# Shaping an antibody interface against ArdR

The target is antirestriction protein ArdR from Gammaproteobacteria: MTILKIAAKWRSEHPEHVAFGVVLIWNDKAYAWKNVLRNPEHEQPGAIAVDVDGHVFIAEGGNDYDGAKCWVAKN

The starting antibody Fv, numbered sequentially along each chain, is: VH: EVQLVESGGGLVQPGGSLRLSCAASGFTDLTPIAHWVRQAPGKGLEWVGLIDPIFPLIIYDPKFQDRATISADNSKNTAYLQMNSLRAEDTAVYYCARHQGNVIKYWGQGTLVTVSS VL: DIQMTQSPSSLSASVGDRVTITCRASRDIDKAVNWYQQKPGKAPKVLIYYTSSLLEGVPSRFSGSGSGTDYTLTISSLQPEDFATYYCLQGYNVPLTFGQGTKVEIK

Folding the sequences together gives this model.
Amino acid sequence: MTILKIAAKWRSEHPEHVAFGVVLIWNDKAYAWKNVLRNPEHEQPGAIAVDVDGHVFIAEGGNDYDGAKCWVAKN
Amino acid sequence: EVQLVESGGGLVQPGGSLRLSCAASGFTDLTPIAHWVRQAPGKGLEWVGLIDPIFPLIIYDPKFQDRATISADNSKNTAYLQMNSLRAEDTAVYYCARHQGNVIKYWGQGTLVTVSS
Amino acid sequence: DIQMTQSPSSLSASVGDRVTITCRASRDIDKAVNWYQQKPGKAPKVLIYYTSSLLEGVPSRFSGSGSGTDYTLTISSLQPEDFATYYCLQGYNVPLTFGQGTKVEIK
């Protein structure tokens, strides 16, 4: 299942959050939602965020203990 | 550039039906959510519902759920709003709207629906 | 459903005045408030998202603040082109809901 379809499946299961925010994905499993893309340091480097437009962001930099440094647009 | 163009408005009698279209251009192959928002003359903005074409996922404000059907034709990059059992209070300008990221930013010019005898 | 109560319904002010418009949500919406400006005969235009983030091209005299249930839009020095109706929108849960609007008239 593509990253975009994983995010869309999560939103179909949580319709109250379908209109805004980002779905957070790790190892091809959605694990959280946030109302806006923020706080890369709360996520592991390599975590993926998908917004309602299907824009994909990757948490980059940092390490497993401190979290990531920034969100970087993939597409 | 992103453009949204609504069409299908006009005069309709009470009890009638109308199908509105929202043709979009300038979007990527990504799956864009489309919203319908209406505004009665002299009144405020009112959210009708949305469609995400991927599943699809369609959500209505409960006030409209019995009378509205939202659909999309992804091959035409067009969303539709079918309204049935129209009443005078459904007279409004109907807008479609689309996202840029976490913002509903792009709006069409609106199409006027007038429900009167 | 989340209700957005916007106040005032209308106001009249002079060029240069500081104008404040408020929205109160019926529950905590974690800063998921957007503000729209609408001029007669036009579609709404978004000014601010996520409480306080300005859209590109929006004059810096517009600002937003708030948290929890209480949010404000401020115009620090009202200009003639700011004559419009302003709406808040909660973007936390569907159904999405707008405040009823604030009409700003310039004396």
């Amino acid at each position: 299942m593509t990253i975009l379809k994983i995010a869309a499946k999560w939103r179909s299961e949580h319709p109250e959050h379908v209109a805004f925010g980002v779905v957070l994905i790790w190892n091809d499993k959605a694990y959280a939602w946030k109302n806006v893309l923020r706080n890369p340091e709360h996520e592991q480097p390599g975590a993926i965020a998908v917004d309602v437009d299907g824009h994909v962001f990757i948490a980059e930099g940092g390490n497993d203990y401190d979290g990531a440094k920034c969100w970087v647009a993939k597409n | 550039e992103v453009q949204l163009v609504e069409s299908g408005g006009g005069l309709v009698q009470p009890g009638g039906s109308l199908r509105l279209s929202c043709a979009a251009s300038g979007f990527t192959d990504l799956t864009p959510i489309a919203h319908w928002v209406r505004q009665a003359p002299g009144k405020g903005l009112e959210w009708v519902g949305l469609i995400d074409p991927i599943f699809p996922l369609i959500i209505y404000d409960p006030k409209f759920q019995d009378r509205a059907t939202i659909s999309a034709d992804n091959s035409k990059n067009t969303a539709y709003l079918q309204m049935n059992s129209l009443r005078a209070e459904d007279t409004a300008v109907y807008y479609c709207a689309r996202h840029q990221g976490n913002v509903i930013k792009y709006w069409g010019q609106g199409t006027l629906v007038t429900v009167s005898s | 459903d989340i209700q957005m109560t916007q106040s005032p319904s209308s106001l009249s002010a002079s060029v240069g005045d500081r104008v404040t418009i408020t929205c109160r949500a019926s529950r905590d919406i974690d800063k998921a408030v957007n503000w729209y400006q609408q001029k007669p005969g036009k579609a709404p235009k978004v000014l601010i998202y996520y409480t306080s983030s300005l859209l590109e091209g929006v004059p810096s005299r517009f600002s937003g603040s708030g948290s929890g249930t209480d949010y404000t839009l401020t115009i620090s020095s009202l200009q003639p082109e700011d004559f419009a109706t302003y709406y808040c929108l909660q973007g936390y849960n569907v159904p999405l809901t707008f405040g009823q609007g604030t009409k700003v008239e310039i004396k």

Every structure and every effect on binding described here is a computational prediction, not a measurement.

## CDR-H2 and the surrounding loops

Problem: Judge heavy-chain F55V/H99Q with light-chain A32S: does predicted binding drop?

Solution: No, it climbs sharply, making this the running best. Heavy-chain Phe55 lies against the target's helical Ala8, Lys9 and Ser12, whereas the smaller valine meets Arg11 and Ser12. Heavy-chain Gln99 keeps histidine's hydrogen bond to the target's Ala19 backbone but leaves Val52. Light-chain Ser32 hydrogen-bonds to target Asn35, which alanine only grazes. That bond plausibly helps, though no substitution can take sole credit.

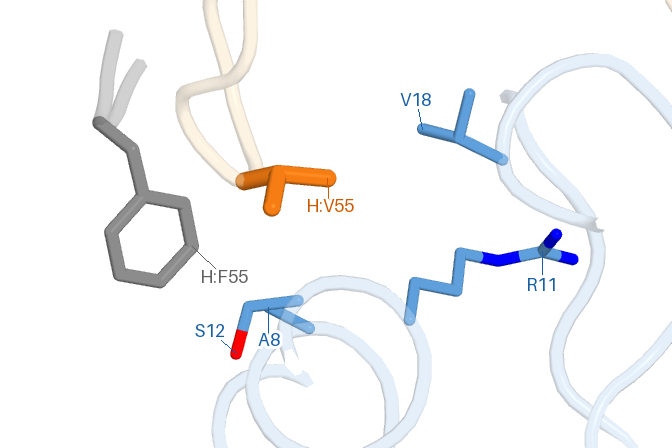
Heavy-chain F55V near target Arg11 and Ser12, with the old binder laid onto the new pose, the old side chain gray, the new one orange and target residues blue. Each close-up shows one of several predicted models, with close polar atoms joined by dashes; the text goes by what most predictions agree on, which may be fewer bonds.

Problem: Is heavy-chain L57E/Q99N with light-chain N93E a predicted improvement or a regression?

Solution: A large regression, with no reliable pose. In the running best, heavy-chain Leu57 covers target Pro15 and Val18, and light-chain Asn93 rests against target Glu16. A charge may suit the nonpolar Pro15 and Val18 poorly, and the shorter heavy-chain Asn99 may not reach the Ala19 backbone.

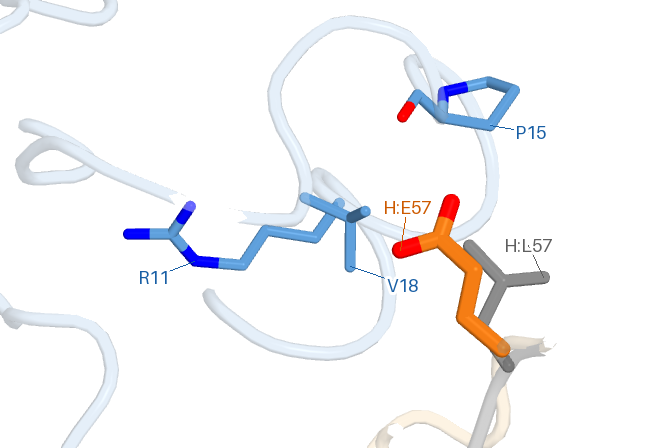
Heavy-chain L57E, laid onto the earlier design's pose, near target Arg11, Pro15 and Val18.

Problem: Choose one label for the predicted effect of heavy-chain I33Y with light-chain Y92F/L96Y: beneficial, detrimental, or neutral.

Solution: Strongly detrimental, and the variant cannot be placed with confidence. Heavy-chain Ile33 sits on target Ala19 and light-chain Leu96 brushes Ala19 and Phe20, so tyrosines could crowd this loop. Light-chain Tyr92 meets target His17 through its backbone and Trp33 through packing, both of which phenylalanine could in principle preserve.

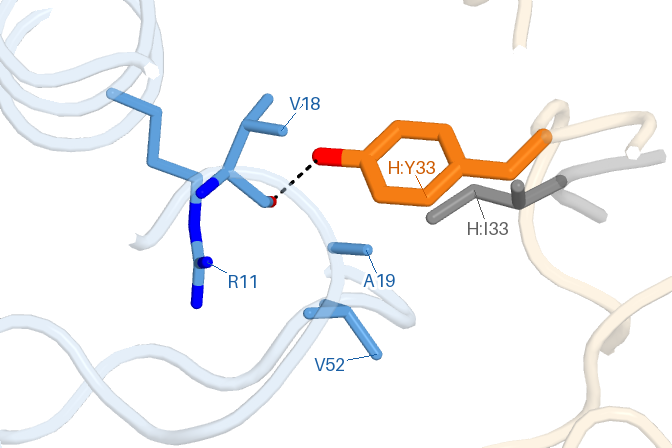
Heavy-chain I33Y near target Val18, Ala19 and Val52.

Problem: Is predicted binding improved by heavy-chain I33N/V55A with light-chain N93T?

Solution: It appears not; binding worsens. Heavy-chain Asn33 only skims target Val18 and Ala19, and heavy-chain Ala55 gives up Arg11 and Ser12 for a faint touch on Ala8. Light-chain Thr93 still meets target Glu16. Thinner heavy-chain packing is the likely cost, despite some added contact from light-chain Tyr92 and Leu96.

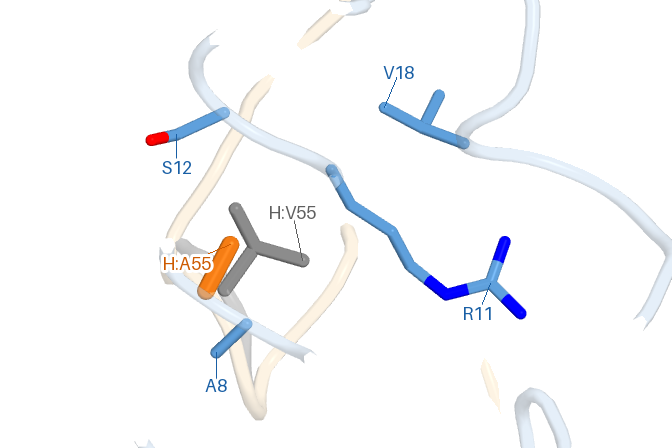
Heavy-chain V55A near target Ala8, Arg11 and Ser12.

## CDR-L3 and the edge of CDR-H2

Problem: Is the light-chain G91A variant predicted to outperform the running best?

Solution: Yes, by a wide margin, and it becomes the running best. Glycine hardly reaches target Phe20, while alanine's methyl group rests against it, probably filling a small nonpolar gap. Heavy-chain Gln99 loses its own contact with Phe20, but heavy-chain Ile59 settles onto target Pro15 and Val18, and light-chain Asp30 fits closer to Asn35.

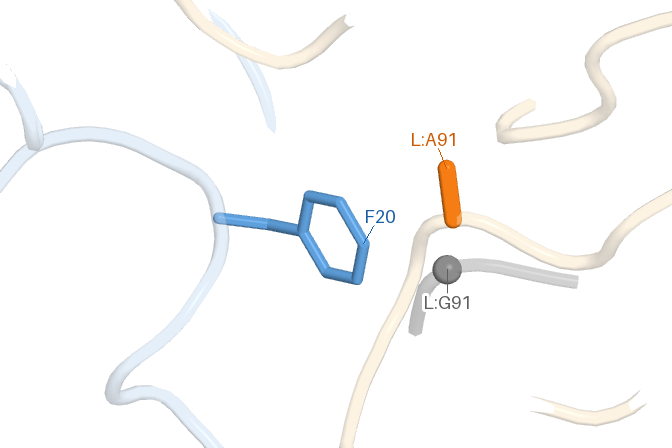
Light-chain G91A beside target Phe20.

Problem: Light-chain Y92L: good idea or bad idea for predicted binding?

Solution: Neither, really. It holds steady, so tyrosine stays. Tyrosine lies against target Trp33 and Asn35, while leucine keeps only Trp33. Neighboring light-chain Asn93 gains a hydrogen bond to target His17, which may offset the loss.

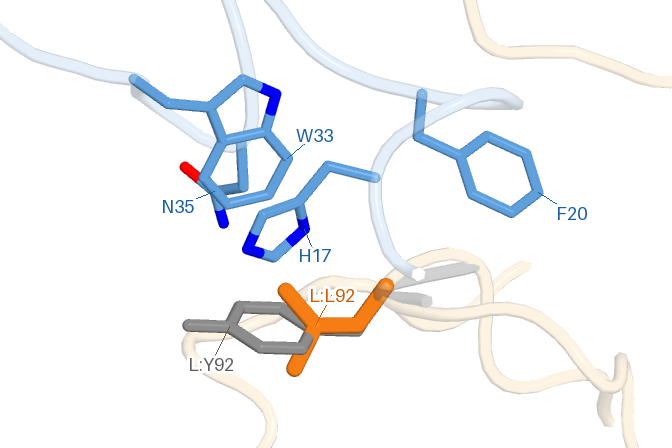
Light-chain Y92L near target His17, Trp33 and Asn35.

Problem: Judge heavy-chain I59P: does predicted binding fall?

Solution: No, it stays about level, and isoleucine is retained. Proline keeps target Val18 but lets go of Pro15. Heavy-chain Leu50, Asp52 and Leu57 also slip off Val18, while heavy-chain Val55 gains Ala8. The contacts do not explain why these losses cost so little.

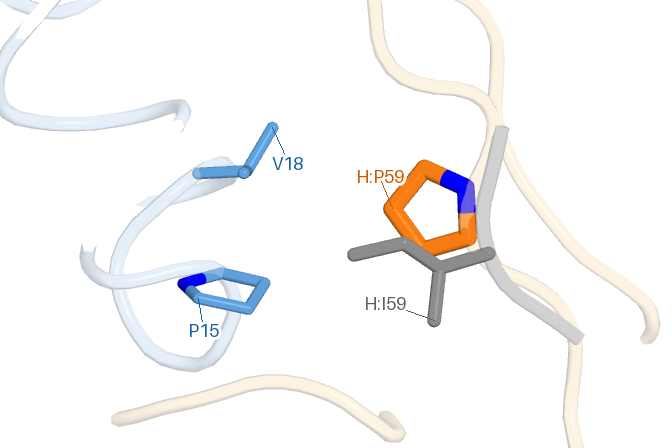
Heavy-chain I59P near target Pro15 and Val18.

Problem: In predicted binding, is light-chain Y92I an improvement or a regression?

Solution: Neither; it performs on par and is not carried forward. Like tyrosine, isoleucine contacts target Trp33 and Asn35, though light-chain Asn93 drifts off Glu16. Together with the leucine variant, this suggests that a sizeable hydrophobic side chain suffices here, with no need for a ring or hydroxyl.

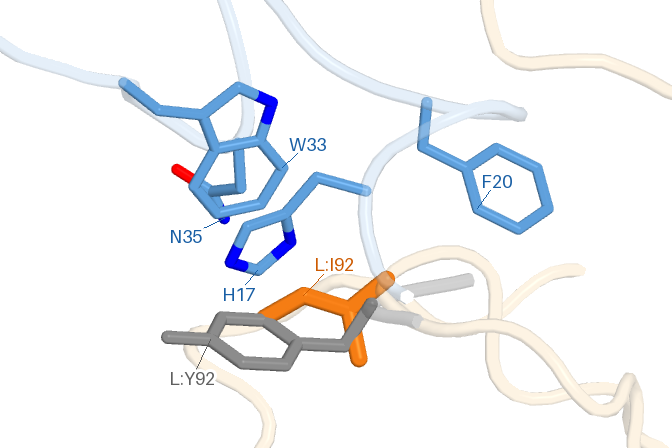
Light-chain Y92I near target His17, Trp33 and Asn35.

## The loops facing Asn35 and Val18

Problem: Is heavy-chain N102Q with light-chain S32T/Y50L predicted to be beneficial, detrimental, or neutral?

Solution: Severely detrimental, leaving no trustworthy pose. In the running best, heavy-chain Asn102 leans on target Phe20 and hydrogen-bonds to the backbone of Gly21 and Asn35. Light-chain Ser32 also bonds to Asn35, and light-chain Tyr50 covers Val36. Hydrogen bonds need precise geometry, so a longer amide or an added methyl could upset this cluster, as could losing the ring.

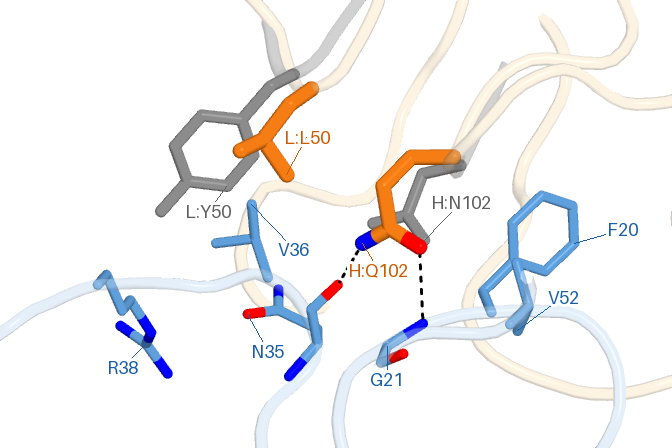
Heavy-chain N102Q and light-chain Y50L near target Phe20, Gly21, Asn35 and Val36.

Problem: Does heavy-chain I59F improve this binder in the prediction?

Solution: It appears not; modelled binding weakens. Isoleucine spans target Pro15 and Val18, but phenylalanine reaches only Pro15. Since the tolerated proline keeps Val18, that may be the more useful partner, and a broad, flat ring may be the wrong shape to meet it.

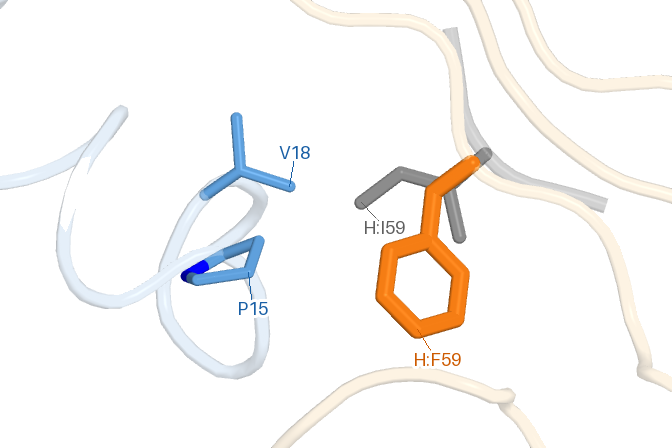
Heavy-chain I59F near target Pro15 and Val18.

Problem: Is heavy-chain D29E/D52N with light-chain N93E expected to outperform the running best?

Solution: Yes, it outperforms and becomes the running best. Heavy-chain Asn52 keeps aspartate's packing on target Val18 and adds a hydrogen bond to its backbone. An amide can donate to a backbone carbonyl where a carboxylate cannot, making this a plausible, though not isolated, source of the gain. Heavy-chain Glu29 still only grazes target His55, and light-chain Glu93 still meets Glu16 despite their like charges. Elsewhere, heavy-chain Ile33 gains target Val52 and light-chain Val94 gains Val18, while heavy-chain Ile59 loses Pro15 and Val18.

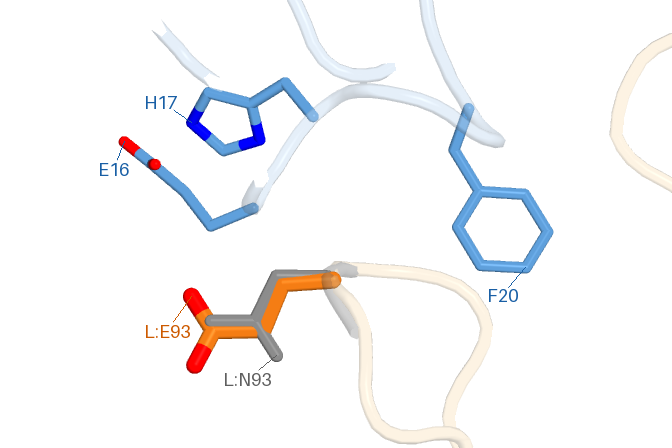
Light-chain N93E near target Glu16, His17 and Phe20.

## The heavy-chain face along the helix and adjoining loop

Problem: Heavy-chain I33V/V55T with light-chain Y50T: good idea or bad idea for predicted binding?

Solution: Bad idea; it drops steeply. Heavy-chain Val33 loses target Ala19 and scarcely reaches Val52. Heavy-chain Thr55, although shaped like valine, has no lasting hold on the helix, and light-chain Thr50 leaves target Val36 uncovered. Smaller or more polar side chains seem to strip away packing on both chains.

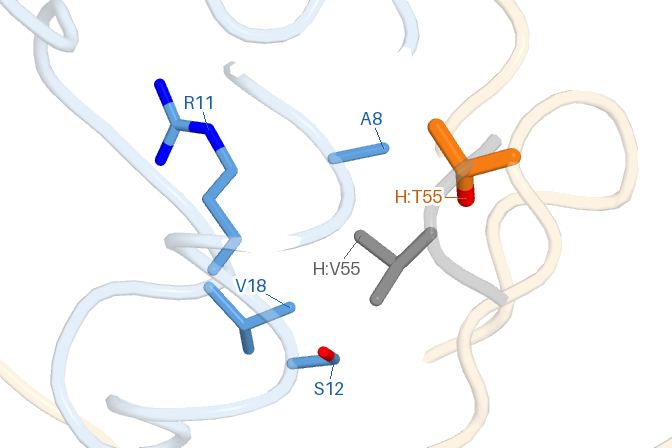
Heavy-chain V55T near target Ala8, Arg11 and Ser12.

Problem: Judge heavy-chain I54V/V55R with light-chain L96W: does predicted binding drop?

Solution: Yes, heavily, and no dependable pose emerges. Heavy-chain Ile54 makes only glancing contacts with target Ala8 and the stretch from Val52 to Gly54, so trimming it looks mild. More suspect are heavy-chain Arg55, which would bring positive charge toward target Arg11, and light-chain Trp96, which may be too bulky for leucine's place against Phe20.

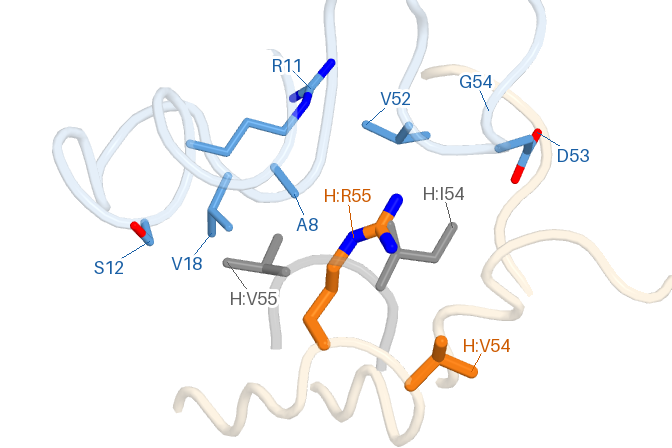
Heavy-chain I54V/V55R near target Ala8, Arg11, Ser12 and Val52 through Gly54.

Problem: Is heavy-chain P56D a predicted improvement or a regression?

Solution: Neither; it performs about the same, and proline stays. Neither side chain makes a persistent contact with the target, which probably explains the tolerance. Nearby, heavy-chain Ile54 gains target Asp53 while heavy-chain Leu57 loses Pro15.

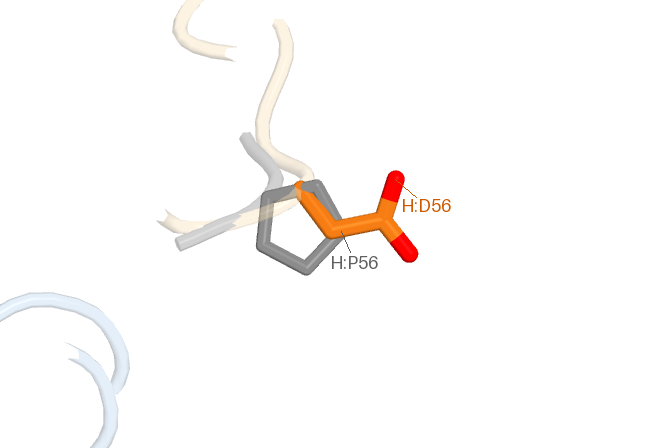
Heavy-chain P56D, with no target residue close enough to be drawn.

Problem: Label the predicted effect of heavy-chain I33L/V55N with light-chain A91I: beneficial, detrimental, or neutral.

Solution: Markedly detrimental. Heavy-chain Leu33 still meets target Ala19 and Val52, and light-chain Ile91 still meets Phe20. However, heavy-chain Asn55 trades Arg11 and Ser12 for a slight touch on Ala8, heavy-chain Asn52 loses Val18 and its backbone bond, and heavy-chain Leu57 leaves Pro15. CDR-H2 seems to loosen, whether from the polar Asn55 or from altered packing elsewhere.

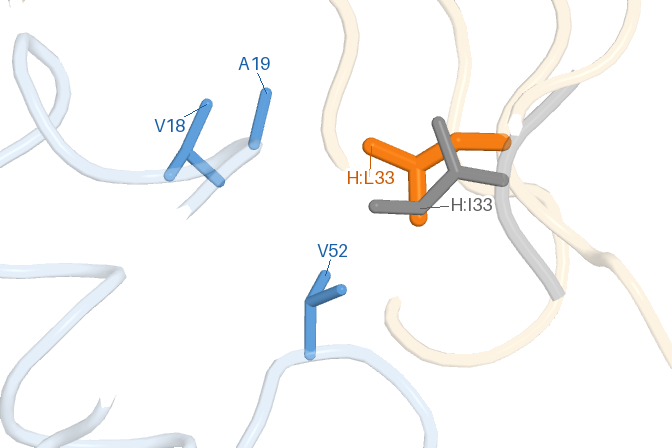
Heavy-chain I33L near target Val18, Ala19 and Val52.

Problem: Is predicted binding improved by heavy-chain L50W?

Solution: It appears not; it becomes far weaker. Tryptophan keeps leucine's contact with target Val18 and adds Ala19, and heavy-chain Thr31 gains a bond to the Asp53 backbone. Yet heavy-chain Ile33 loses Ala19, and heavy-chain Asn52 loses both its packing and its hydrogen bond at Val18. The large ring probably displaces neighbors worth more than the contacts it adds.

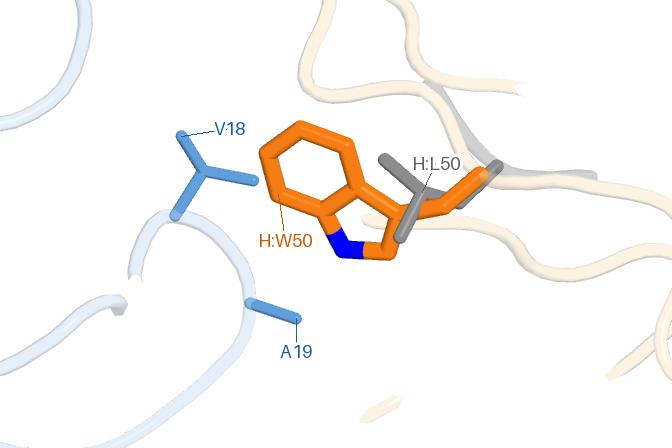
Heavy-chain L50W beside target Val18 and Ala19.

## What ArdR wants from a binder

The best design carries heavy-chain D29E/D52N/F55V/H99Q and light-chain A32S/G91A/N93E. It is predicted to bind far better than the start, with a confidently modelled interface.

Its sequence is: VH: EVQLVESGGGLVQPGGSLRLSCAASGFTELTPIAHWVRQAPGKGLEWVGLINPIVPLIIYDPKFQDRATISADNSKNTAYLQMNSLRAEDTAVYYCARQQGNVIKYWGQGTLVTVSS VL: DIQMTQSPSSLSASVGDRVTITCRASRDIDKSVNWYQQKPGKAPKVLIYYTSSLLEGVPSRFSGSGSGTDYTLTISSLQPEDFATYYCLQAYEVPLTFGQGTKVEIK

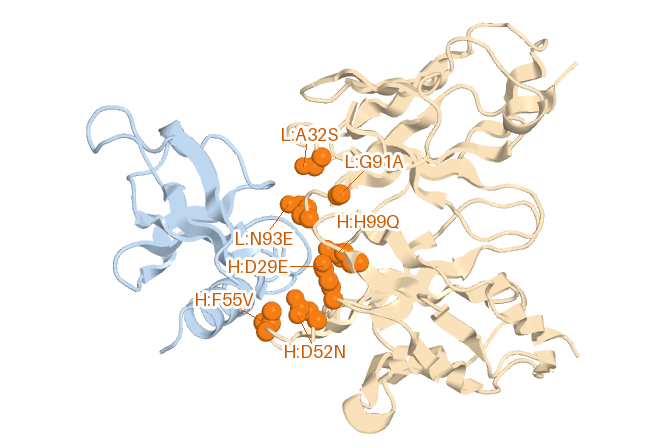
The whole final complex, with the target pale blue, the binder pale orange and side chains that differ from the start as orange spheres.

The predictions favor closely fitted nonpolar side chains along the target's loop from Pro15 to Phe20: heavy-chain Ile33, Leu50 and Leu57, and light-chain Ala91, Val94 and Leu96. The clearest single gain is alanine's methyl against Phe20. Compact, nonpolar heavy-chain Val55 appears to suit the helix at Arg11 and Ser12, and light-chain Tyr50 covers Val36, though both are tested only in combinations.

The favored design also hydrogen-bonds to the target's backbone, through heavy-chain Asn52 to Val18, Gln99 to Ala19, Gly101 to Asp53, and Asn102 to Gly21 and Asn35, and through light-chain Val94 to Glu16. Light-chain Ser32 and Asp30 hold target Asn35, with Asp30 also forming a salt bridge to Arg38.

There is room to vary light-chain position 92 among larger hydrophobic residues, and heavy-chain position 56 accepts a charge. The predictions disfavor large rings at heavy-chain positions 50 and 59. With less certainty, they also argue against bulk at light-chain position 96, replacing heavy-chain Ile33, polar residues at heavy-chain positions 55 and 57, and disturbing the hydrogen bonds around target Asn35.